# Substitutions in a nanobody against a DUF721 protein

The target was a DUF721 domain-containing protein from Flavobacteriales, and the sequence used may be just one domain of it.

Target sequence: MKRINETSSIKEVLNSFFNQKQINQGVVNSKIGIAWKKTAGNQLSKYTKDIYLKKNTLFIRVSNPMLKEEISYSKKKIIELINSELEKDIVEKIVLL

Starting nanobody: QVQLVESGGGLVQAGGSLRLSCAASGSTSRILNRGWYRQAPGKQRELVAAILLDRIIIYADSVKGRFTLSRDNAKNTVYLQMNSLKPEDTAVYYCNVIGVGDYWGQGTQVTVSS

The two are predicted to dock like this:
């Protein structure tokens, strides 16, 4: 069994499942930044001050008011692209800060 | 799964014009941003012009007023009209699309002779 070769390895796998929600939230938040850069590209990422997922709502802080307004017209498309990059339908809504 | 076809590069005298084209095919409904970058020998790749969110066109300061980015959404094609070309515009120009994935063309050489 490639994955489990010691008692501590088995315990680590079980703990991963039990704490997956907490660890997954940290991993998802790290992955959100990567997914945003891939989806939005370098130019939009440059104007993004902060981005994080809280439950199913993606919060995006944008430094340029004109870009903030234009993003508001593209929310549905951004949700679809971000979820596709995450390979999970986890983002349901975007809030622009 | 986006395929990019670039065309329009070449050799031109200073003051002349070229028009670059980049046609995208495949999963193009997922493209969010499209544009052109360039890289001169010994320099880092730099933005030339891009359409962000299918709505916002931005230009590098060095090309404003001389280059015009436009699009034909029915053909999934963006165009870069380059007027008043200068020797410093000499570079390999790359088409880039971003959405689900980050895709680059193979590049097209633009050479502006003095």
């Amino acid at each position: 069994m490639k994955r489990i070769n010691e008692t501590s390895s088995i315990k680590e796998v079980l703990n991963s499942f039990f704490n997956q929600k907490q660890i997954n939230q940290g991993v998802v938040n790290s992955k959100i930044g990567i997914a945003w850069k891939k989806t939005a590209g370098n130019q939009l990422s440059k104007y993004t001050k902060d981005i994080y997922l809280k439950k199913n709502t993606l919060f995006i802080r944008v430094s340029n008011p004109m870009l903030k307004e234009e993003i508001s017209y593209s929310k549905k498309k951004i949700i679809e692209l971000i979820n596709s990059e995450l390979e999970k339908d986890i983002v349901e809504k975007i809030v622009l800060l | 799964q986006v395929q990019l076809v670039e065309s329009g590069g070449g050799l031109v005298q200073a003051g002349g014009s070229l028009r670059l084209s980049c046609a995208a095919s495949g999963s193009t409904s997922r493209i969010l941003n499209r544009g052109w970058y360039r890289q001169a020998p010994g320099k880092q790749r730099e933005l030339v012009a891009a359409i962000l969110l299918d709505r916002i066109i931005i230009y590098a300061d060095s090309v404003k007023g001389r280059f015009t980015l436009s699009r034909d959404n029915a053909k999934n094609t963006v165009y870069l009209q380059m007027n008043s070309l200068k020797p410093e515009d000499t570079a390999v120009y790359y088409c880039n699309v971003i959405g689900v994935g980050d895709y680059w063309g193979q590049g097209t050489q633009v050479t502006v002779s003095s």

The site was a mostly helical surface of the target, made up of residues from the stretches Lys38 to Tyr47 and Met66 to Ser84. All structures and binding effects described here came from computation, not measurement. Numbering is sequential along each chain and follows no antibody scheme. Each variant was built on and compared with the parent sequence, meaning the best design up to that point.

## Leucine 52 to phenylalanine

The starting nanobody had no reliable pose, so its Leu52, in CDR2, had no assignable contacts. Against the target, the phenylalanine variant was predicted to perform worse than the parent sequence. It had no reliable pose either, leaving no contacts to explain the loss, and leucine stayed.

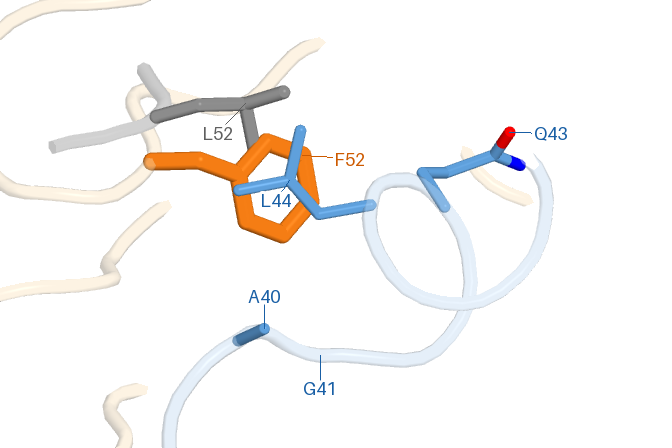
Leucine 52 to phenylalanine near target Ala40, Gly41, Gln43 and Leu44, with the old side chain gray, the new one orange and target residues blue. These views use one predicted model apiece and draw its polar contacts as dashes; only those that persist from model to model count as bonds in the text.

## Isoleucine 98 to threonine

The binder's Ile98, in CDR3, likewise had no defined partners. The computed effect of threonine on binding was strongly positive, and it was carried forward. A pose emerged in which Thr98 hydrogen-bonded to the backbone of target Thr39 and rested against Gly41. Threonine is branched like isoleucine but smaller and bears a hydroxyl, which probably suited this exposed piece of target backbone.

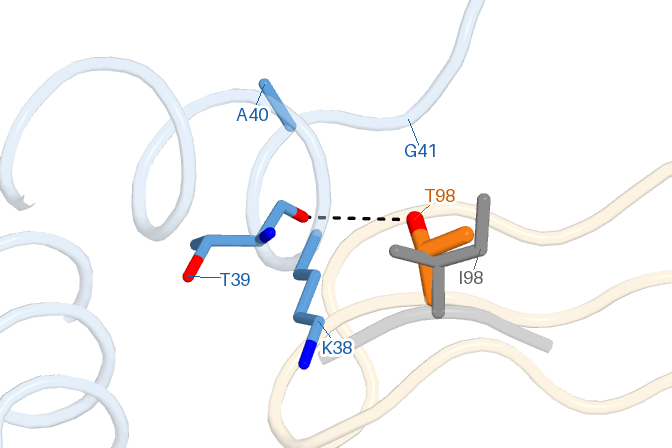
Isoleucine 98 to threonine, with target Lys38, Thr39, Ala40 and Gly41.

## Aspartate 102 to proline

Asp102, further along CDR3, had no consistent contact with the target. With proline, the binder was predicted to grip the target better, and this became the parent sequence. Pro102 made no consistent contact either, and a hydrogen bond from the binder's Gly99 backbone to target Thr39 was lost, although their backbones were bonded in the new parent. The contacts did not explain the gain; proline may have stiffened the loop.

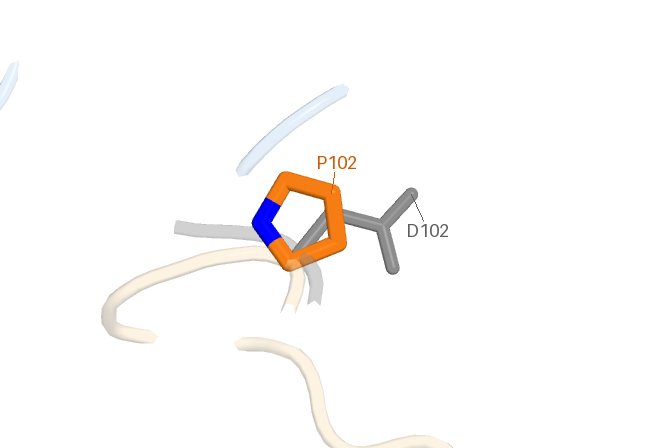
Aspartate 102 to proline, with no target residue close enough to draw.

## Leucine 52 to isoleucine

The binder's Leu52 now lay against target Gln43. The modelled affinity of the isoleucine variant came out behind that of the parent sequence, so leucine remained. Ile52 touched both Gln43 and Leu44, showing that an added contact need not help. Since phenylalanine had also fallen short, the position may have favored leucine's particular shape.

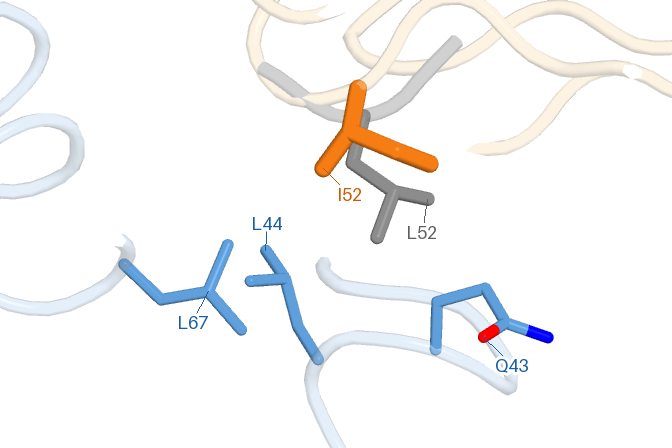
Leucine 52 to isoleucine, with target Gln43, Leu44 and Leu67.

## Glycine 99 to threonine

Gly99, in CDR3, shared a backbone-to-backbone hydrogen bond with target Thr39. Following the substitution to threonine, the target was expected to be bound far worse, and glycine was kept. The variant had no dependable pose. Having no side chain, glycine may have allowed a close approach or backbone bend that threonine could not.

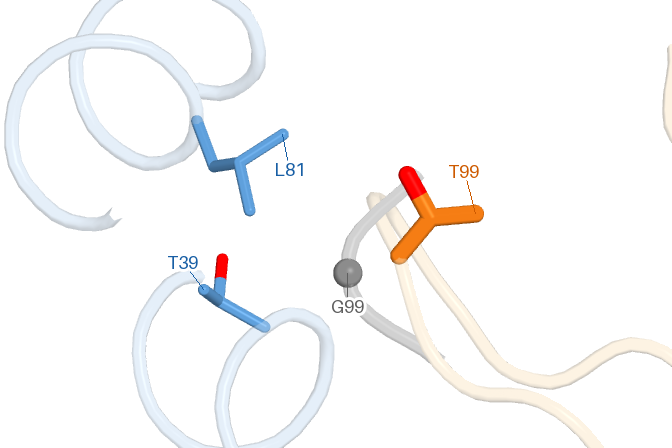
Glycine 99 to threonine, with target Thr39 and Leu81.

## Asparagine 33 to serine

Asn33, in CDR1, hydrogen-bonded to the backbone of target Ala40. The serine variant was predicted to perform on par with the parent sequence, which stayed unchanged. The shorter Ser33 held no lasting contact, but the binder's Leu32 gained packing on target Ile78, and Thr98 on target Ala40. These gains may have offset the lost bond.

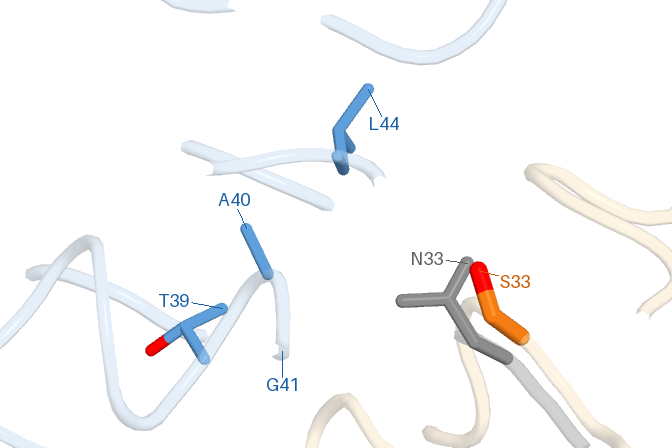
Asparagine 33 to serine, with target Thr39, Ala40, Gly41 and Leu44.

## Leucine 53 to phenylalanine

Leu53, in CDR2, nestled against target Leu44, Glu70 and Ile71. The computed effect of phenylalanine on binding was neutral, and it was not adopted. Phe53 kept those partners and reached Ser74. Elsewhere, the binder's Pro102 met target Lys38, while its Ile58 left target Gln43. This largely greasy patch apparently had room for a ring without rewarding it.

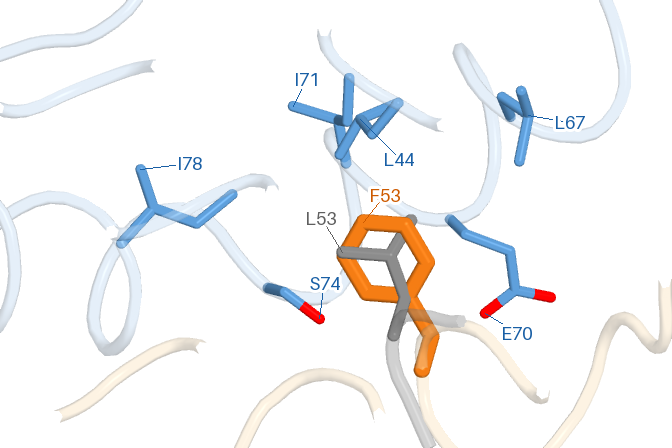
Leucine 53 to phenylalanine, with target Leu44, Leu67, Glu70, Ile71, Ser74 and Ile78.

## Glycine 99 to proline

This variant returned to the binder's Gly99, backbone-bonded to target Thr39. With proline, the binder was predicted to grip far worse, and glycine stayed. Pro99 pressed against target Thr39 and Leu81, but the hydrogen bond was gone. Proline lacks an amide hydrogen and restricts the backbone; like threonine, it also put bulk where there was probably little room.

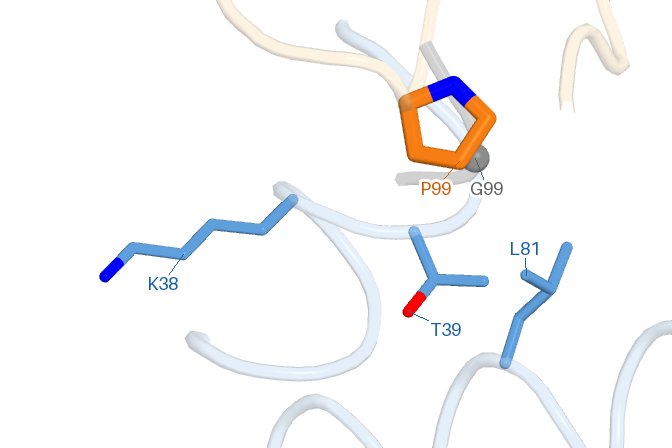
Glycine 99 to proline, with target Lys38, Thr39 and Leu81.

## Asparagine 33 to serine, arginine 34 to methionine and aspartate 54 to glycine

In CDR1, Asn33 bonded to the backbone of target Ala40, while neighboring Arg34 and CDR2's Asp54 had no persistent target contacts. The variant's modelled affinity came out ahead, and all three substitutions entered the parent sequence.

Ser33 only grazed Ala40, and Met34 and Gly54 had no regular partners. As with serine alone, the binder's Leu32 gained target Ile78 and Thr98 packed on Ala40, but here Thr98 also hydrogen-bonded to the Ala40 backbone. Serine alone had been neutral, so the other substitutions probably contributed, though neither could be credited individually.

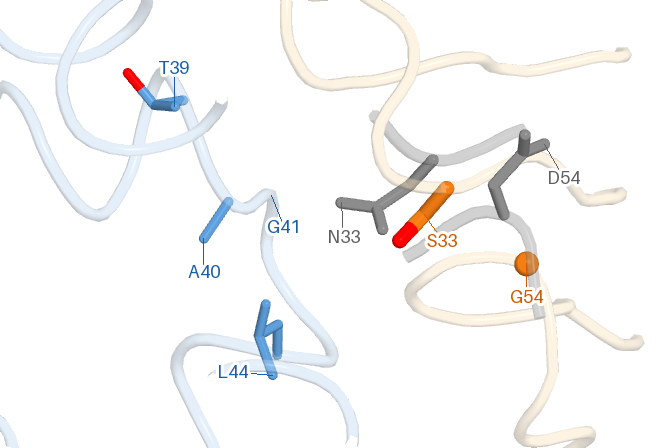
Asparagine 33 to serine and aspartate 54 to glycine, with target Thr39, Ala40, Gly41 and Leu44.

## Threonine 98 to glycine

The binder's Thr98 now bonded to the backbone of target Ala40 and packed against Ala40 and Gly41. Following the substitution to glycine, the target was expected to be bound far worse, so threonine was retained. Gly98 merely brushed target Lys38, Thr39 and Gly41. CDR1 also lost Ile31's backbone bond to target Lys77 and Leu32's contact with Ile78, suggesting that threonine helped seat the whole binder.

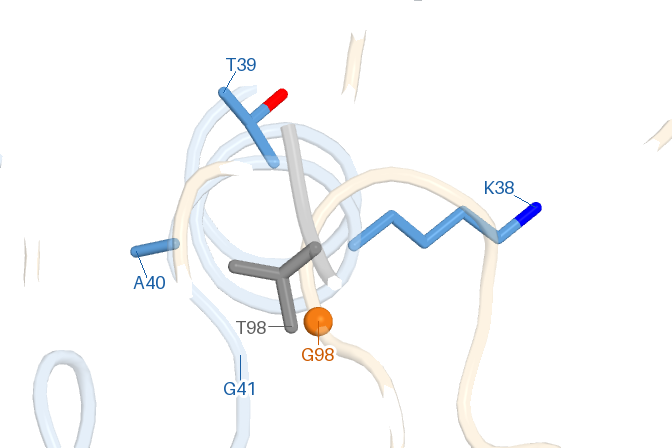
Threonine 98 to glycine, with target Lys38, Thr39, Ala40 and Gly41.

## Threonine 98 to arginine

Here the same Thr98, lodged against target Ala40 and Gly41, gave way to a long, charged side chain. The arginine variant was predicted to perform far worse than the parent sequence and was dropped. Arg98 kept the packing but not the hydrogen bond. Bonds from the binder's Ile31 to target Lys77 and from framework Tyr37 to target Gln43 also vanished. Alongside isoleucine and glycine, this suggested that the spot needed a short hydrogen-bonding side chain.

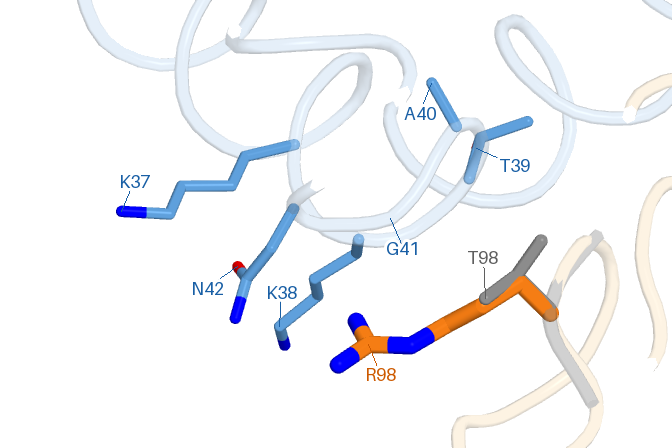
Threonine 98 to arginine, with target Lys37, Lys38, Thr39, Ala40, Gly41 and Asn42.

## Leucine 53 to alanine

The binder's Leu53 still sat against target Leu44, Glu70 and Ile71. The computed effect of alanine on binding was strongly negative, and leucine remained. Ala53 scarcely reached target Leu67, Glu70 and Ile71. In CDR1, Ser29 lost its backbone bond to target Lys77, and Leu32 came away from Lys77 and Leu81. Given that phenylalanine was tolerated, this patch appeared to need hydrophobic bulk.

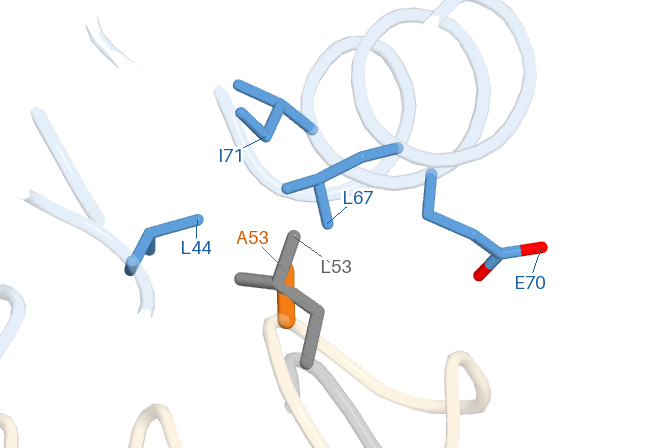
Leucine 53 to alanine, with target Leu44, Leu67, Glu70 and Ile71.

## Leucine 32 to isoleucine, arginine 55 to glycine and threonine 98 to aspartate

Leu32, in CDR1, packed against target Thr39, Lys77, Ile78 and Leu81. Arg55, in CDR2, lay along target Glu70 and formed a salt bridge with it, while Thr98 held the Ala40 backbone. With these substitutions, the binder was predicted to grip far worse, and none was kept. No credible pose remained. All three loops had been altered at contact points, so the loss could not be assigned to any one.

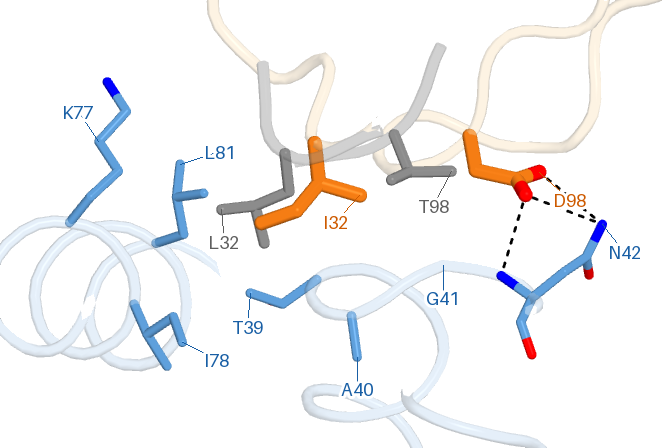
Leucine 32 to isoleucine and threonine 98 to aspartate, with target Thr39, Ala40, Gly41, Asn42, Lys77, Ile78 and Leu81.

## Glycine 99 to serine

The binder's Gly99 remained backbone-bonded to target Thr39. The serine variant's modelled affinity came out far behind, leaving the parent sequence unchanged. Ser99 only skimmed target Thr39 and Leu81. The binder's Gly101 gained a backbone bond with target Lys38, but Thr98 lost its bond to Ala40 and Leu32 its contact with Ile78. Even a small side chain here seemed to push the loop out of position.

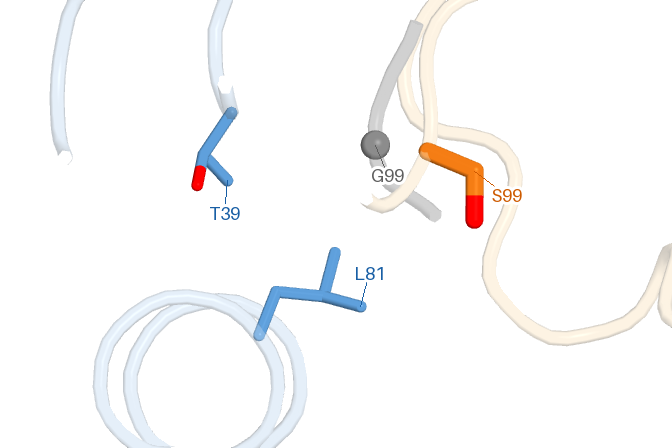
Glycine 99 to serine, with target Thr39 and Leu81.

## Proline 102 to arginine

Pro102, in CDR3, made only glancing contact with target Lys38. Following the substitution to arginine, the target was expected to be bound far worse, and proline stayed. Arg102 packed against Lys38, bringing like charges together. Repulsion may have contributed, but the oppositely charged aspartate had also trailed proline, so loop rigidity was the likelier common explanation.

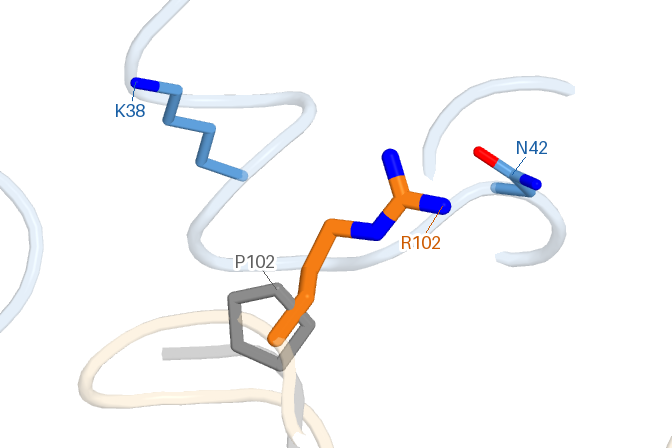
Proline 102 to arginine, with target Lys38 and Asn42.

## Arginine 55 to leucine, threonine 98 to arginine and glycine 99 to serine

The binder's Arg55 paired with target Glu70, while Thr98 and Gly99 bonded to the backbones of target Ala40 and Thr39, respectively. This variant was predicted to perform far worse than the parent sequence and was set aside. It had no trustworthy pose. Each CDR3 substitution had been very costly alone, so the result said little about the salt bridge.

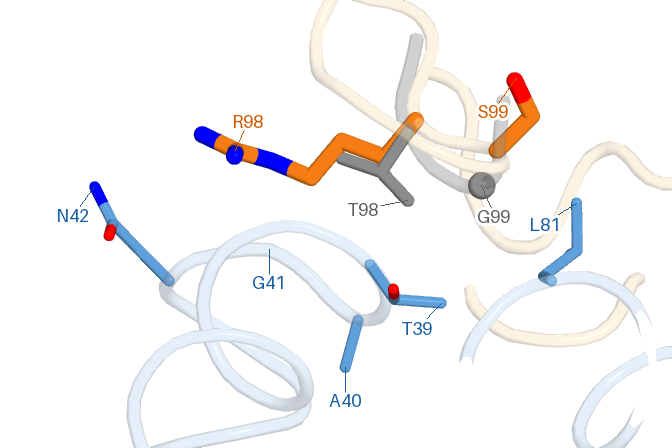
Threonine 98 to arginine and glycine 99 to serine, laid onto the earlier design's pose, with target Thr39, Ala40, Gly41, Asn42 and Leu81.

## Leucine 32 to isoleucine

The binder's Leu32 spanned target Thr39, Lys77, Ile78 and Leu81. The computed effect of isoleucine alone was negative, and leucine was kept. Ile32 retained Lys77 and Leu81 but lost Thr39 and Ile78. Isoleucine branches nearer the backbone, which probably kept it from filling the space between the target's helices as well.

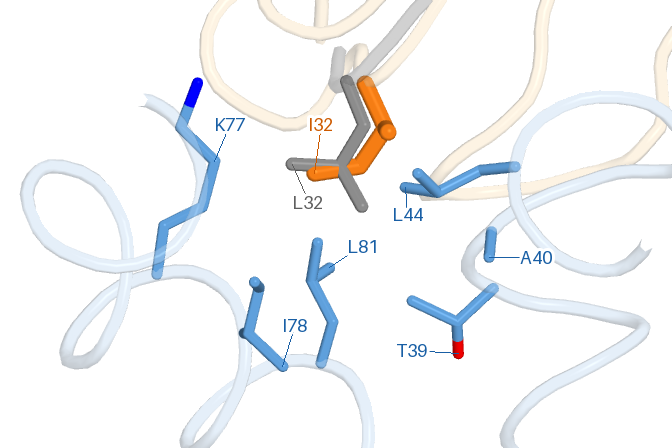
Leucine 32 to isoleucine, with target Thr39, Ala40, Leu44, Lys77, Ile78 and Leu81.

## Serine 29 to aspartate

Ser29, in CDR1, hydrogen-bonded to target Lys77 through its own backbone. With aspartate, the binder was predicted to grip about the same, and the parent sequence stood. Asp29 kept that bond and formed no salt bridge. Because the contact used the backbone, the side chain probably mattered little.

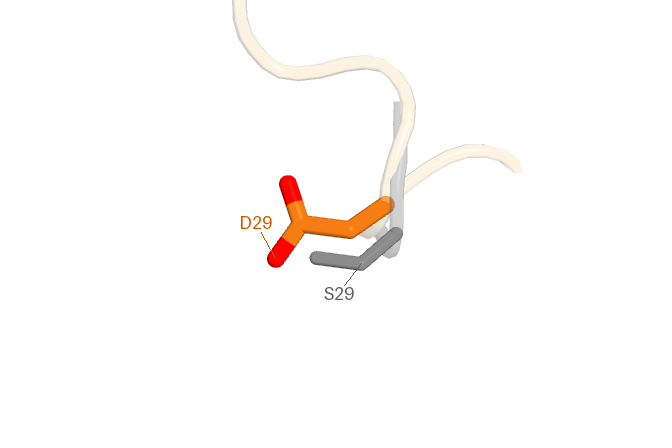
Serine 29 to aspartate, with no target residue close enough to draw.

## The resulting design

The best design overall carried asparagine 33 to serine, arginine 34 to methionine, aspartate 54 to glycine, isoleucine 98 to threonine and aspartate 102 to proline. It was predicted to bind far better than the starting nanobody, with moderate confidence in the modelled interface.

Final sequence: QVQLVESGGGLVQAGGSLRLSCAASGSTSRILSMGWYRQAPGKQRELVAAILLGRIIIYADSVKGRFTLSRDNAKNTVYLQMNSLKPEDTAVYYCNVTGVGPYWGQGTQVTVSS

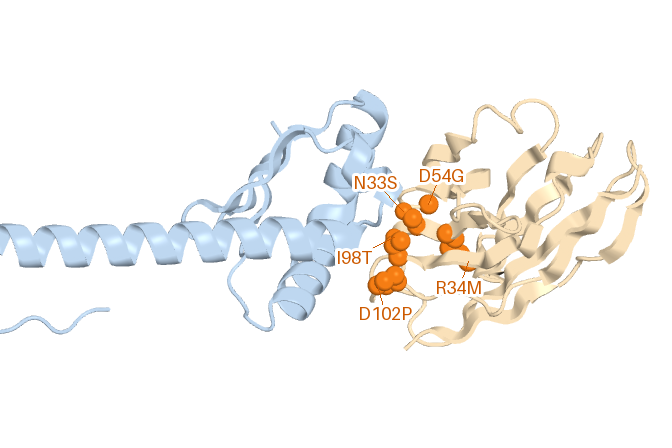
The whole final complex, with the target pale blue, the binder pale orange and the side chains that differ from the start as orange spheres.

## What this target wants from a binder

In CDR3, the predictions favored a short hydroxyl-bearing threonine at binder position 98 and glycine at 99, together engaging the backbone of target Thr39 to Gly41. They also favored proline at 102, perhaps for its stiffness.

The other loops supplied hydrophobic packing. The predictions favored leucine at binder position 32, against target Thr39, Lys77, Ile78 and Leu81, and leucine at 52, against Gln43 and Leu67. Position 53 called for a large nonpolar side chain, leucine or phenylalanine, against target Leu44, Glu70 and Ile71.

Further contacts were modelled but never changed in isolation. The binder's Arg55 paired with target Glu70, Ile56 covered Met66, Leu67 and Glu70, and Arg30 lay on Leu81. Its Tyr37, Leu47 and Ile58 met target Gln43, and the Ile31 backbone bonded to Lys77. Binder positions 29 and 33 each tolerated the substitution tried.

The predictions argued against adding a side chain at 99, shrinking 53, placing isoleucine, glycine or arginine at 98, using arginine at 102, and replacing the leucines at 32 or 52 with even the similar isoleucine.